Side-chain swaps in a nanobody against a Streptomyces anti-sigma factor antagonist

The target is an anti-sigma factor antagonist from Streptomyces: MTDSISVAKVTVELDVSTAGAMRKMLVDLVKQGRFFLVVDLTGVDHVDSTGVGVFIGVLKRIRAHDGALALVLTSDGVLRYFRWAGLTKVFPIFGTVDTAVEFLGREVPNAHA

The starting nanobody, numbered sequentially rather than by an antibody scheme: EVQLVESGGGLVKPGGSLRLSCAASGFTVRRYAMAWFRQAPGKEREFVSAIDFIDDIQYADSVKGRFTISRDNAKNSLYLQMNSLRAEDTAVYYCAATLHQPEDLSGPDIYYYWGQGTLVTVSS

The two are predicted to dock like this:
Amino acid sequence: MTDSISVAKVTVELDVSTAGAMRKMLVDLVKQGRFFLVVDLTGVDHVDSTGVGVFIGVLKRIRAHDGALALVLTSDGVLRYFRWAGLTKVFPIFGTVDTAVEFLGREVPNAHA
Amino acid sequence: EVQLVESGGGLVKPGGSLRLSCAASGFTVRRYAMAWFRQAPGKEREFVSAIDFIDDIQYADSVKGRFTISRDNAKNSLYLQMNSLRAEDTAVYYCAATLHQPEDLSGPDIYYYWGQGTLVTVSS
């Protein structure tokens, strides 16, 4: 296991119809021991409370394993929703996958072991 | 509770120096983008400088070469060393922090934690 960080790209809107599949994908990564996750939301134009609930639930699972979760998003609409809902206090947010991966690399315990 | 508390403001003559401090509590400064903004009477809040989680630094053109931002992770604090001060530097200086770290850190809307400010007056 030479890659401690997993990147999951989301290409569909996050709502009640897609939330279950998203949750399963992310939880399966955690069950496989992937506790450092980048969720790439650059392909997402809309998110609702159900979609946000997926990320909060996954974050709780990851924190139980001393992991970390970072989001990548650039849509002004999605960012305004996150800001309005107080979620910019909760999730580290980056404009590129590369910066999110670098951020999580600093969170991985003993990155050379 | 997250808190940012600025200190070190005061009255200084043109050409003088001043060092501002921002003590953070409730989070580790290492993980955040942190910035200084300033607001002169009757003006909008203006970007001064920012430092991101990997210590990449941005300065407003008006302060480059005169001001130096720094972060001390052990003291959980942000600093602004202000040299060659001018009357136009007179303002209330604010410390700010965010987990949202786009490439351009100069926008005030990305910051959601703010200090109360410390007054800097540059006058003969």

Every structure here is a computer model, and every verdict on binding is a prediction drawn from it, not a measurement.

1. Problem: The binder's Tyr112, in CDR3, rests against target Lys89. Does Tyr112→Ala compromise binding? Solution: Yes, predicted binding is badly compromised, so the starting design remains the reference, the best so far. The variant has no reliable pose to explain the loss.

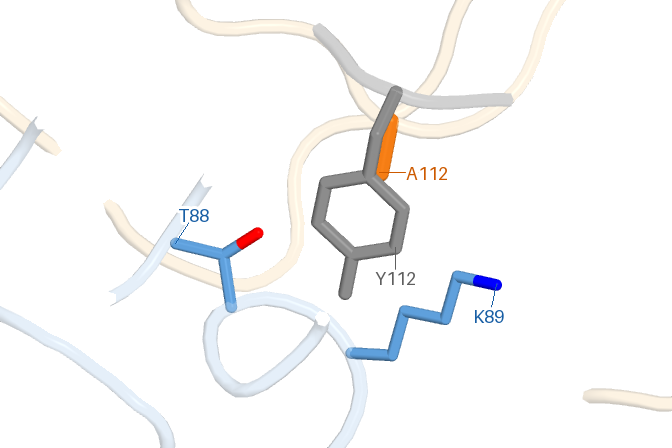
Tyr112→Ala overlaid on the reference pose, with the old side chain gray, the new one orange, and target Thr88 and Lys89 blue. These views use one predicted model apiece and draw its polar contacts as dashes; only those that persist from model to model count as bonds in the text.

2. Problem: Gln101 in CDR3 forms a backbone hydrogen bond with target Ile93 and touches Phe94. True or false: Gln101→Asn strengthens binding. Solution: False; modelled binding gets much weaker. No dependable pose emerges, but the shorter side chain may fall short of Phe94.

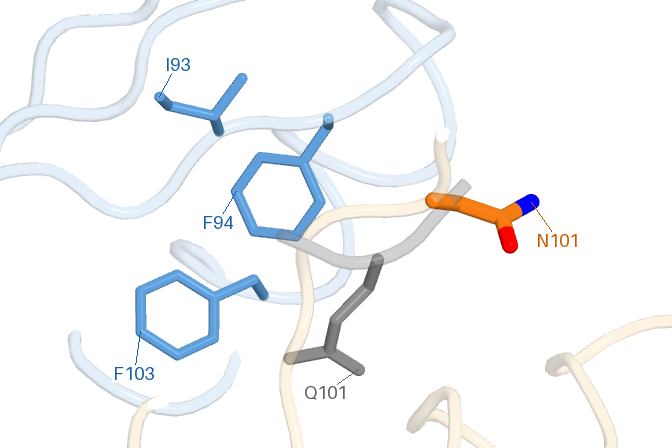
Gln101→Asn beside target Ile93, Phe94 and Phe103.

3. Problem: Tyr112→Leu replaces the CDR3 ring lying against target Lys89. Which binds more tightly, variant or reference? Solution: The reference, by a wide predicted margin. The variant cannot be placed with confidence; a hydrophobic side chain alone seems no substitute for tyrosine in this design.

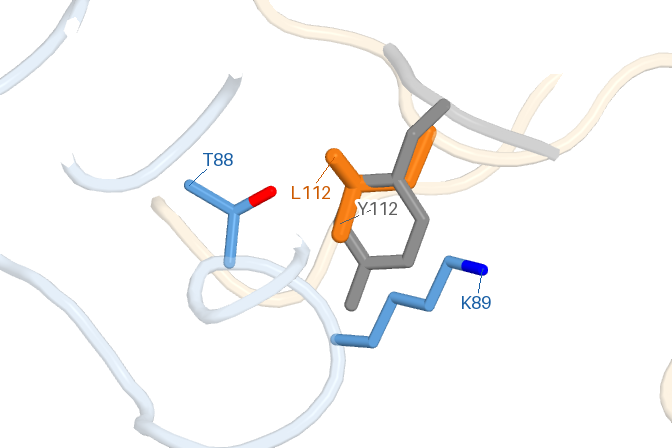
Tyr112→Leu overlaid on the reference pose, near target Thr88 and Lys89.

4. Problem: Phe53 in CDR2 sits among target Phe94, Glu102, Phe103 and Arg106. Does the Phe53→Met variant bind more tightly than the reference? Solution: No; computed binding is weaker. Its placement is uncertain, though flexible methionine may lose the ring's fit while still taking up considerable room.

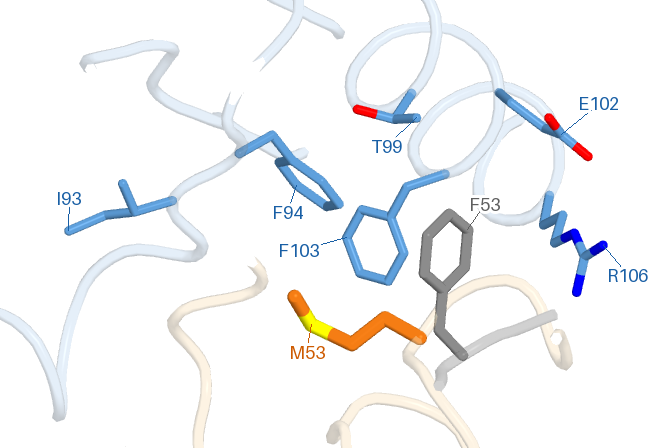
Phe53→Met among target Phe94, Glu102, Phe103 and Arg106.

5. Problem: Tyr112→His puts a smaller, more polar ring at CDR3's contact with target Lys89. Is binding tightened or loosened? Solution: Greatly loosened, by the look of the prediction. Without a trustworthy pose, the cause stays open.

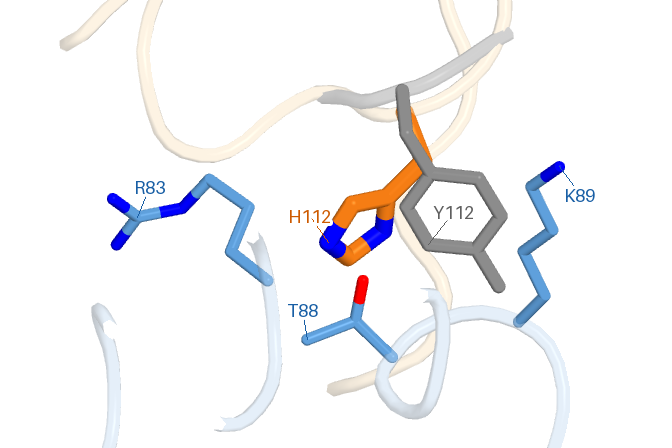
Tyr112→His overlaid on the reference pose, near target Arg83, Thr88 and Lys89.

6. Problem: The binder's Phe53 touches target Phe94, Glu102, Phe103 and Arg106. Tell me if Phe53→Ile compromises binding. Solution: Yes, severely, according to the model. No clear pose results; isoleucine branches next to the backbone and may be an awkward shape here.

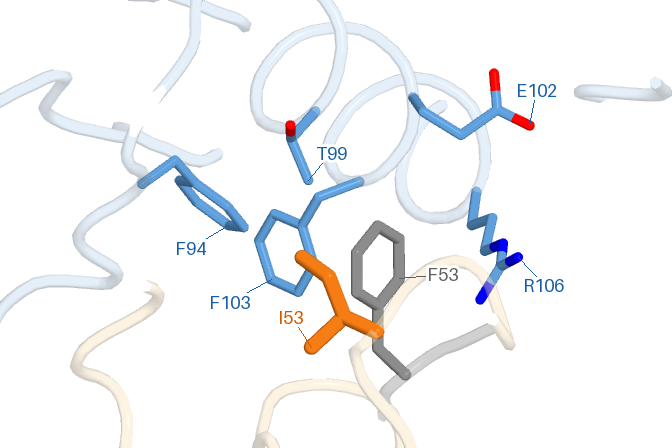
Phe53→Ile among target Phe94, Glu102, Phe103 and Arg106.

7. Problem: Phe53→Ala trims that same CDR2 ring, with its four target neighbours, to a methyl group. True or false: this strengthens binding. Solution: True, predicted binding improves, and the variant becomes the reference. Ala53 touches target Phe103 and hydrogen-bonds through its backbone to Arg106. Next door, the binder's Ile54 gains contacts with target Thr99 and Phe103, plus its own backbone bond to Arg106. Removing bulk probably lets the loop settle closer than methionine or isoleucine would allow.

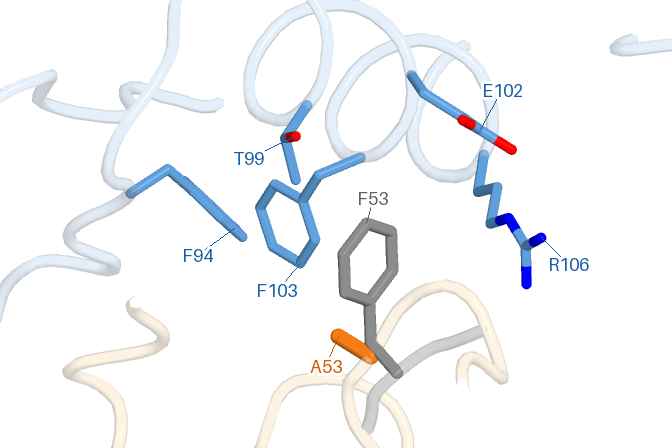
Phe53→Ala among target Phe94, Thr99, Glu102, Phe103 and Arg106.

8. Problem: Ile54 in CDR2 now nestles against target Thr99, Glu102, Phe103 and Arg106. Compare the Ile54→Trp variant with the reference: which binds more tightly? Solution: The reference is predicted to, by far. The variant finds no convincing pose, perhaps because tryptophan is too large for this snug site.

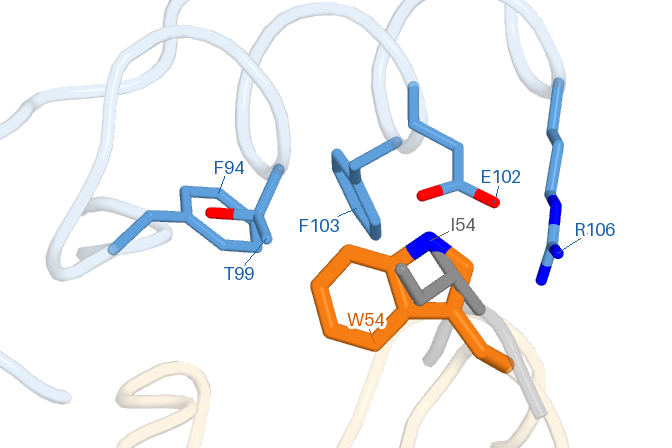
Ile54→Trp beside target Thr99, Glu102, Phe103 and Arg106.

9. Problem: The binder's Gln101 pairs backbones with target Ile93 and leans on Phe94. Does Gln101→Leu give tighter binding than the reference? Solution: No; expected binding is much weaker, and the pose is unresolved. Together with the asparagine result, this suggests that both glutamine's length and its polar tip matter.

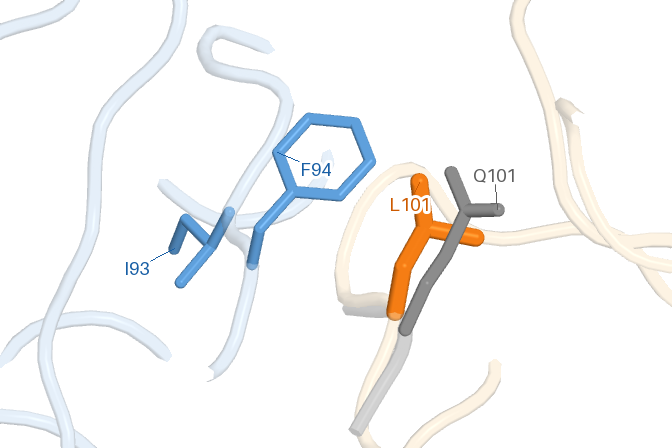
Gln101→Leu beside target Ile93 and Phe94.

10. Problem: Asp56 in CDR2 has no consistent contact with the target. With Asp56→Arg, is binding tightened or loosened? Solution: Greatly tightened in the model, and the swap joins the reference. Arg56 only grazes target Thr99, too little to explain the gain. Reversing the charge may suit the surface around target Glu102, but no salt bridge appears.

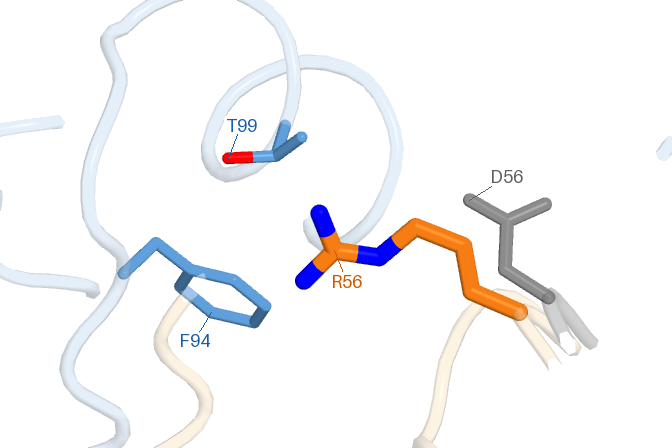
Asp56→Arg near target Phe94 and Thr99.

11. Problem: Leu99 in CDR3 lies along the target from Thr88 through Pro92 and bonds to the backbone of Ile93. Tell me if Leu99→Asp compromises binding. Solution: Yes, predicted binding falls sharply. There is no reliable pose, but burying a charge where leucine packs is probably costly.

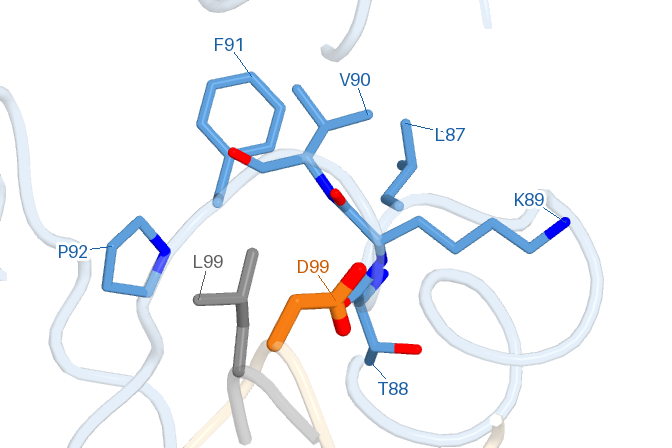
Leu99→Asp overlaid on the reference pose, along target Leu87 through Pro92.

12. Problem: Tyr113 in CDR3 rests on target Lys89. True or false: Tyr113→Trp strengthens binding. Solution: False; computed binding gets far weaker. Trp113 still touches that lysine, so the contacts leave the loss unexplained. The larger ring may fit poorly within the binder itself.

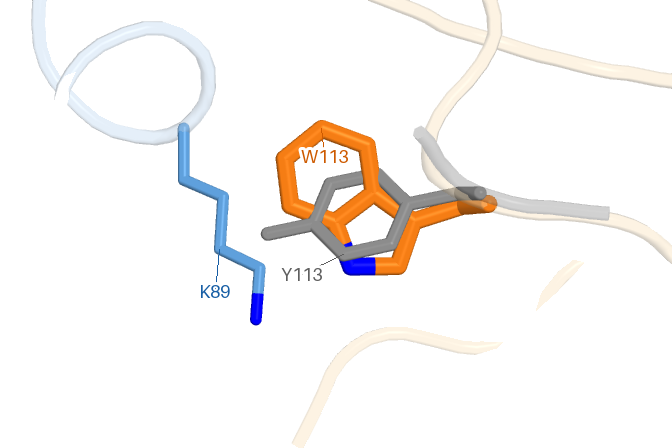
Tyr113→Trp beside target Lys89.

13. Problem: Leu99→Gly removes the CDR3 side chain covering target Thr88 through Pro92. Which binds more tightly, variant or reference? Solution: The reference, with a large modelled advantage. Gly99 makes backbone hydrogen bonds with target Thr88 and Ile93, and the binder's Tyr32 now touches target Lys89 and bonds to its backbone. These apparently cannot replace leucine's hydrophobic packing.

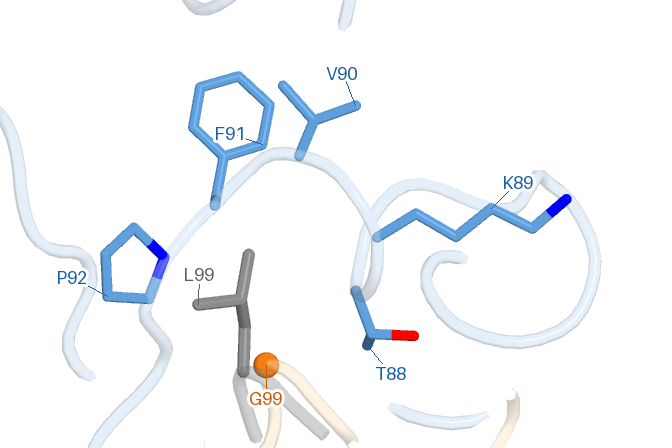
Leu99→Gly along target Thr88 through Pro92.

14. Problem: In the current reference, the binder's Tyr112 both touches and hydrogen-bonds to target Lys89. Does the Tyr112→His variant bind more tightly? Solution: No, predicted binding is essentially unchanged, and the reference stays. His112 contacts target Thr88 and Lys89 and bonds to Thr88, while the binder's Arg71 comes near the like-charged target Arg106. Gains and losses may cancel. The contrast with round 5 suggests that the altered CDR2 makes this position more forgiving.

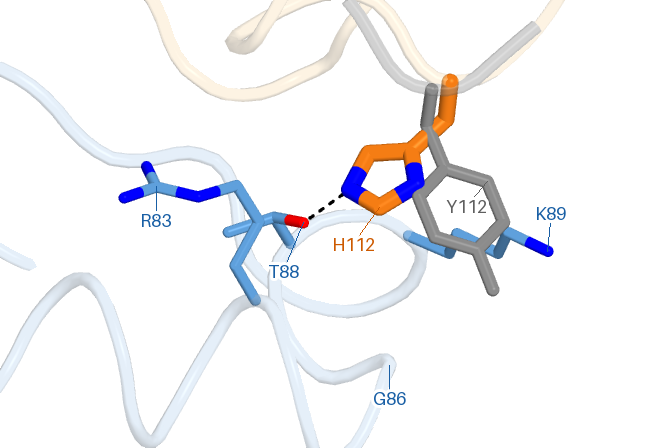
Tyr112→His near target Arg83, Gly86, Thr88 and Lys89.

15. Problem: Thr98 in CDR3 just brushes target Thr88. With Thr98→Gln, is binding tightened or loosened? Solution: Much loosened, the model suggests. Gln98 makes equally faint contact. The binder's Arg31 gains packing against target Glu107, but its Leu99 loses the backbone bond to target Ile93. Threonine may help hold CDR3 in shape.

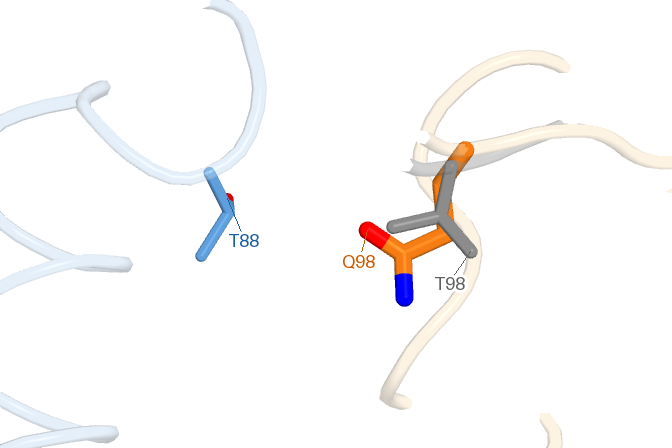
Thr98→Gln beside target Thr88.

16. Problem: His100 in CDR3 sits against target Leu79 and Ile93. Does His100→Tyr compromise binding? Solution: Yes, the predicted loss is large. Tyr100 keeps both partners, so the contacts offer no explanation, though the longer side chain could crowd the site.

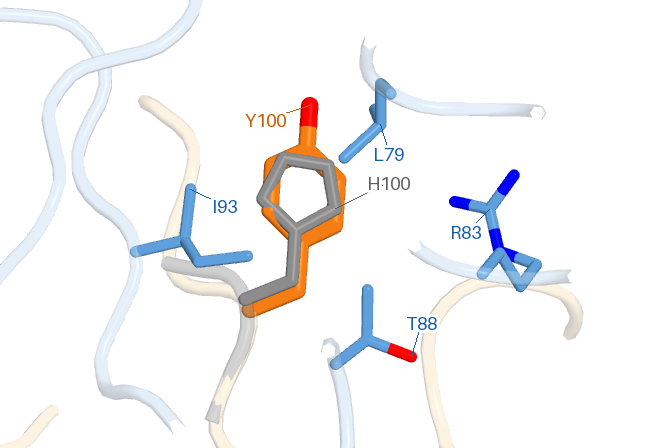
His100→Tyr among target Leu79, Arg83, Thr88 and Ile93.

17. Problem: Asp55 in CDR2 forms a salt bridge with target Arg106. True or false: Asp55→Met strengthens binding. Solution: False; modelled binding is about the same, and the swap is not kept. Met55 hardly reaches Arg106, and the binder's Ile54 loses its hold on that residue, while its Arg31 gains packing against target Glu107. The bridge seems dispensable, or its loss is offset.

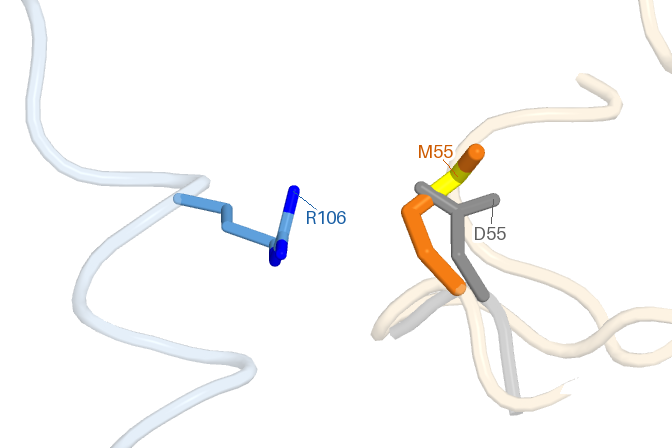
Asp55→Met beside target Arg106.

18. Problem: Tyr112→Ala removes the CDR3 ring that touches and hydrogen-bonds to target Lys89. Which binds more tightly, this variant or the current reference? Solution: The variant is predicted to, and it becomes the reference. Ala112 still touches Lys89, and the binder's Leu99 adds a backbone hydrogen bond with target Thr88. The same swap does badly in round 1. With CDR2 remodelled, the tyrosine may no longer be needed, and removing it may let CDR3 draw closer.

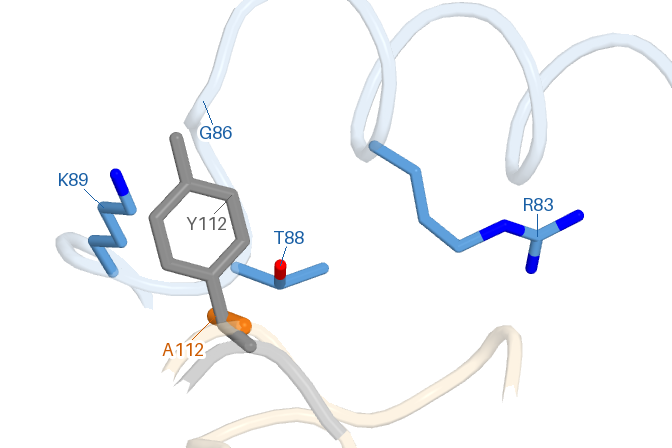
Tyr112→Ala near target Arg83, Gly86, Thr88 and Lys89.

The best design overall carries Phe53→Ala/Asp56→Arg/Tyr112→Ala. Its interface is confidently modelled, and its predicted binding is far better than the starting nanobody's.

Its sequence is: EVQLVESGGGLVKPGGSLRLSCAASGFTVRRYAMAWFRQAPGKEREFVSAIDAIDRIQYADSVKGRFTISRDNAKNSLYLQMNSLRAEDTAVYYCAATLHQPEDLSGPDIYAYWGQGTLVTVSS

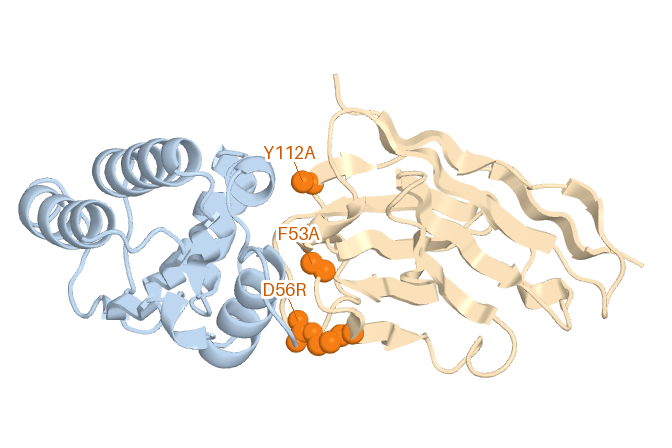
The whole final complex, with the target pale blue, the binder pale orange and the side chains changed from the start as orange spheres.

What does this target want from a binder? The predictions favor a CDR3 whose backbone pairs with target Thr88 and Ile93. On the binder, that means hydrophobic Leu99 covering target Thr88 through Pro92, compact His100 against target Leu79 and Ile93, and long, polar Gln101 against target Phe94, supported by Thr98 and Tyr113.

Around target Phe103 and Arg106, they favor a small residue at binder position 53 beside a medium-sized hydrophobic Ile54. Arginine is preferred to aspartate at 56, while 55 tolerates methionine. In CDR1, Arg30 and Arg31 form salt bridges with target Glu107, though no swap tests them.

The predictions argue against larger rings at binder positions 54, 100 and 113, aspartate or glycine at 99, glutamine at 98, and asparagine or leucine at 101. Alanine at 112 is favored only in the design that already carries both CDR2 swaps, so judge each side chain together with the rest of the binder.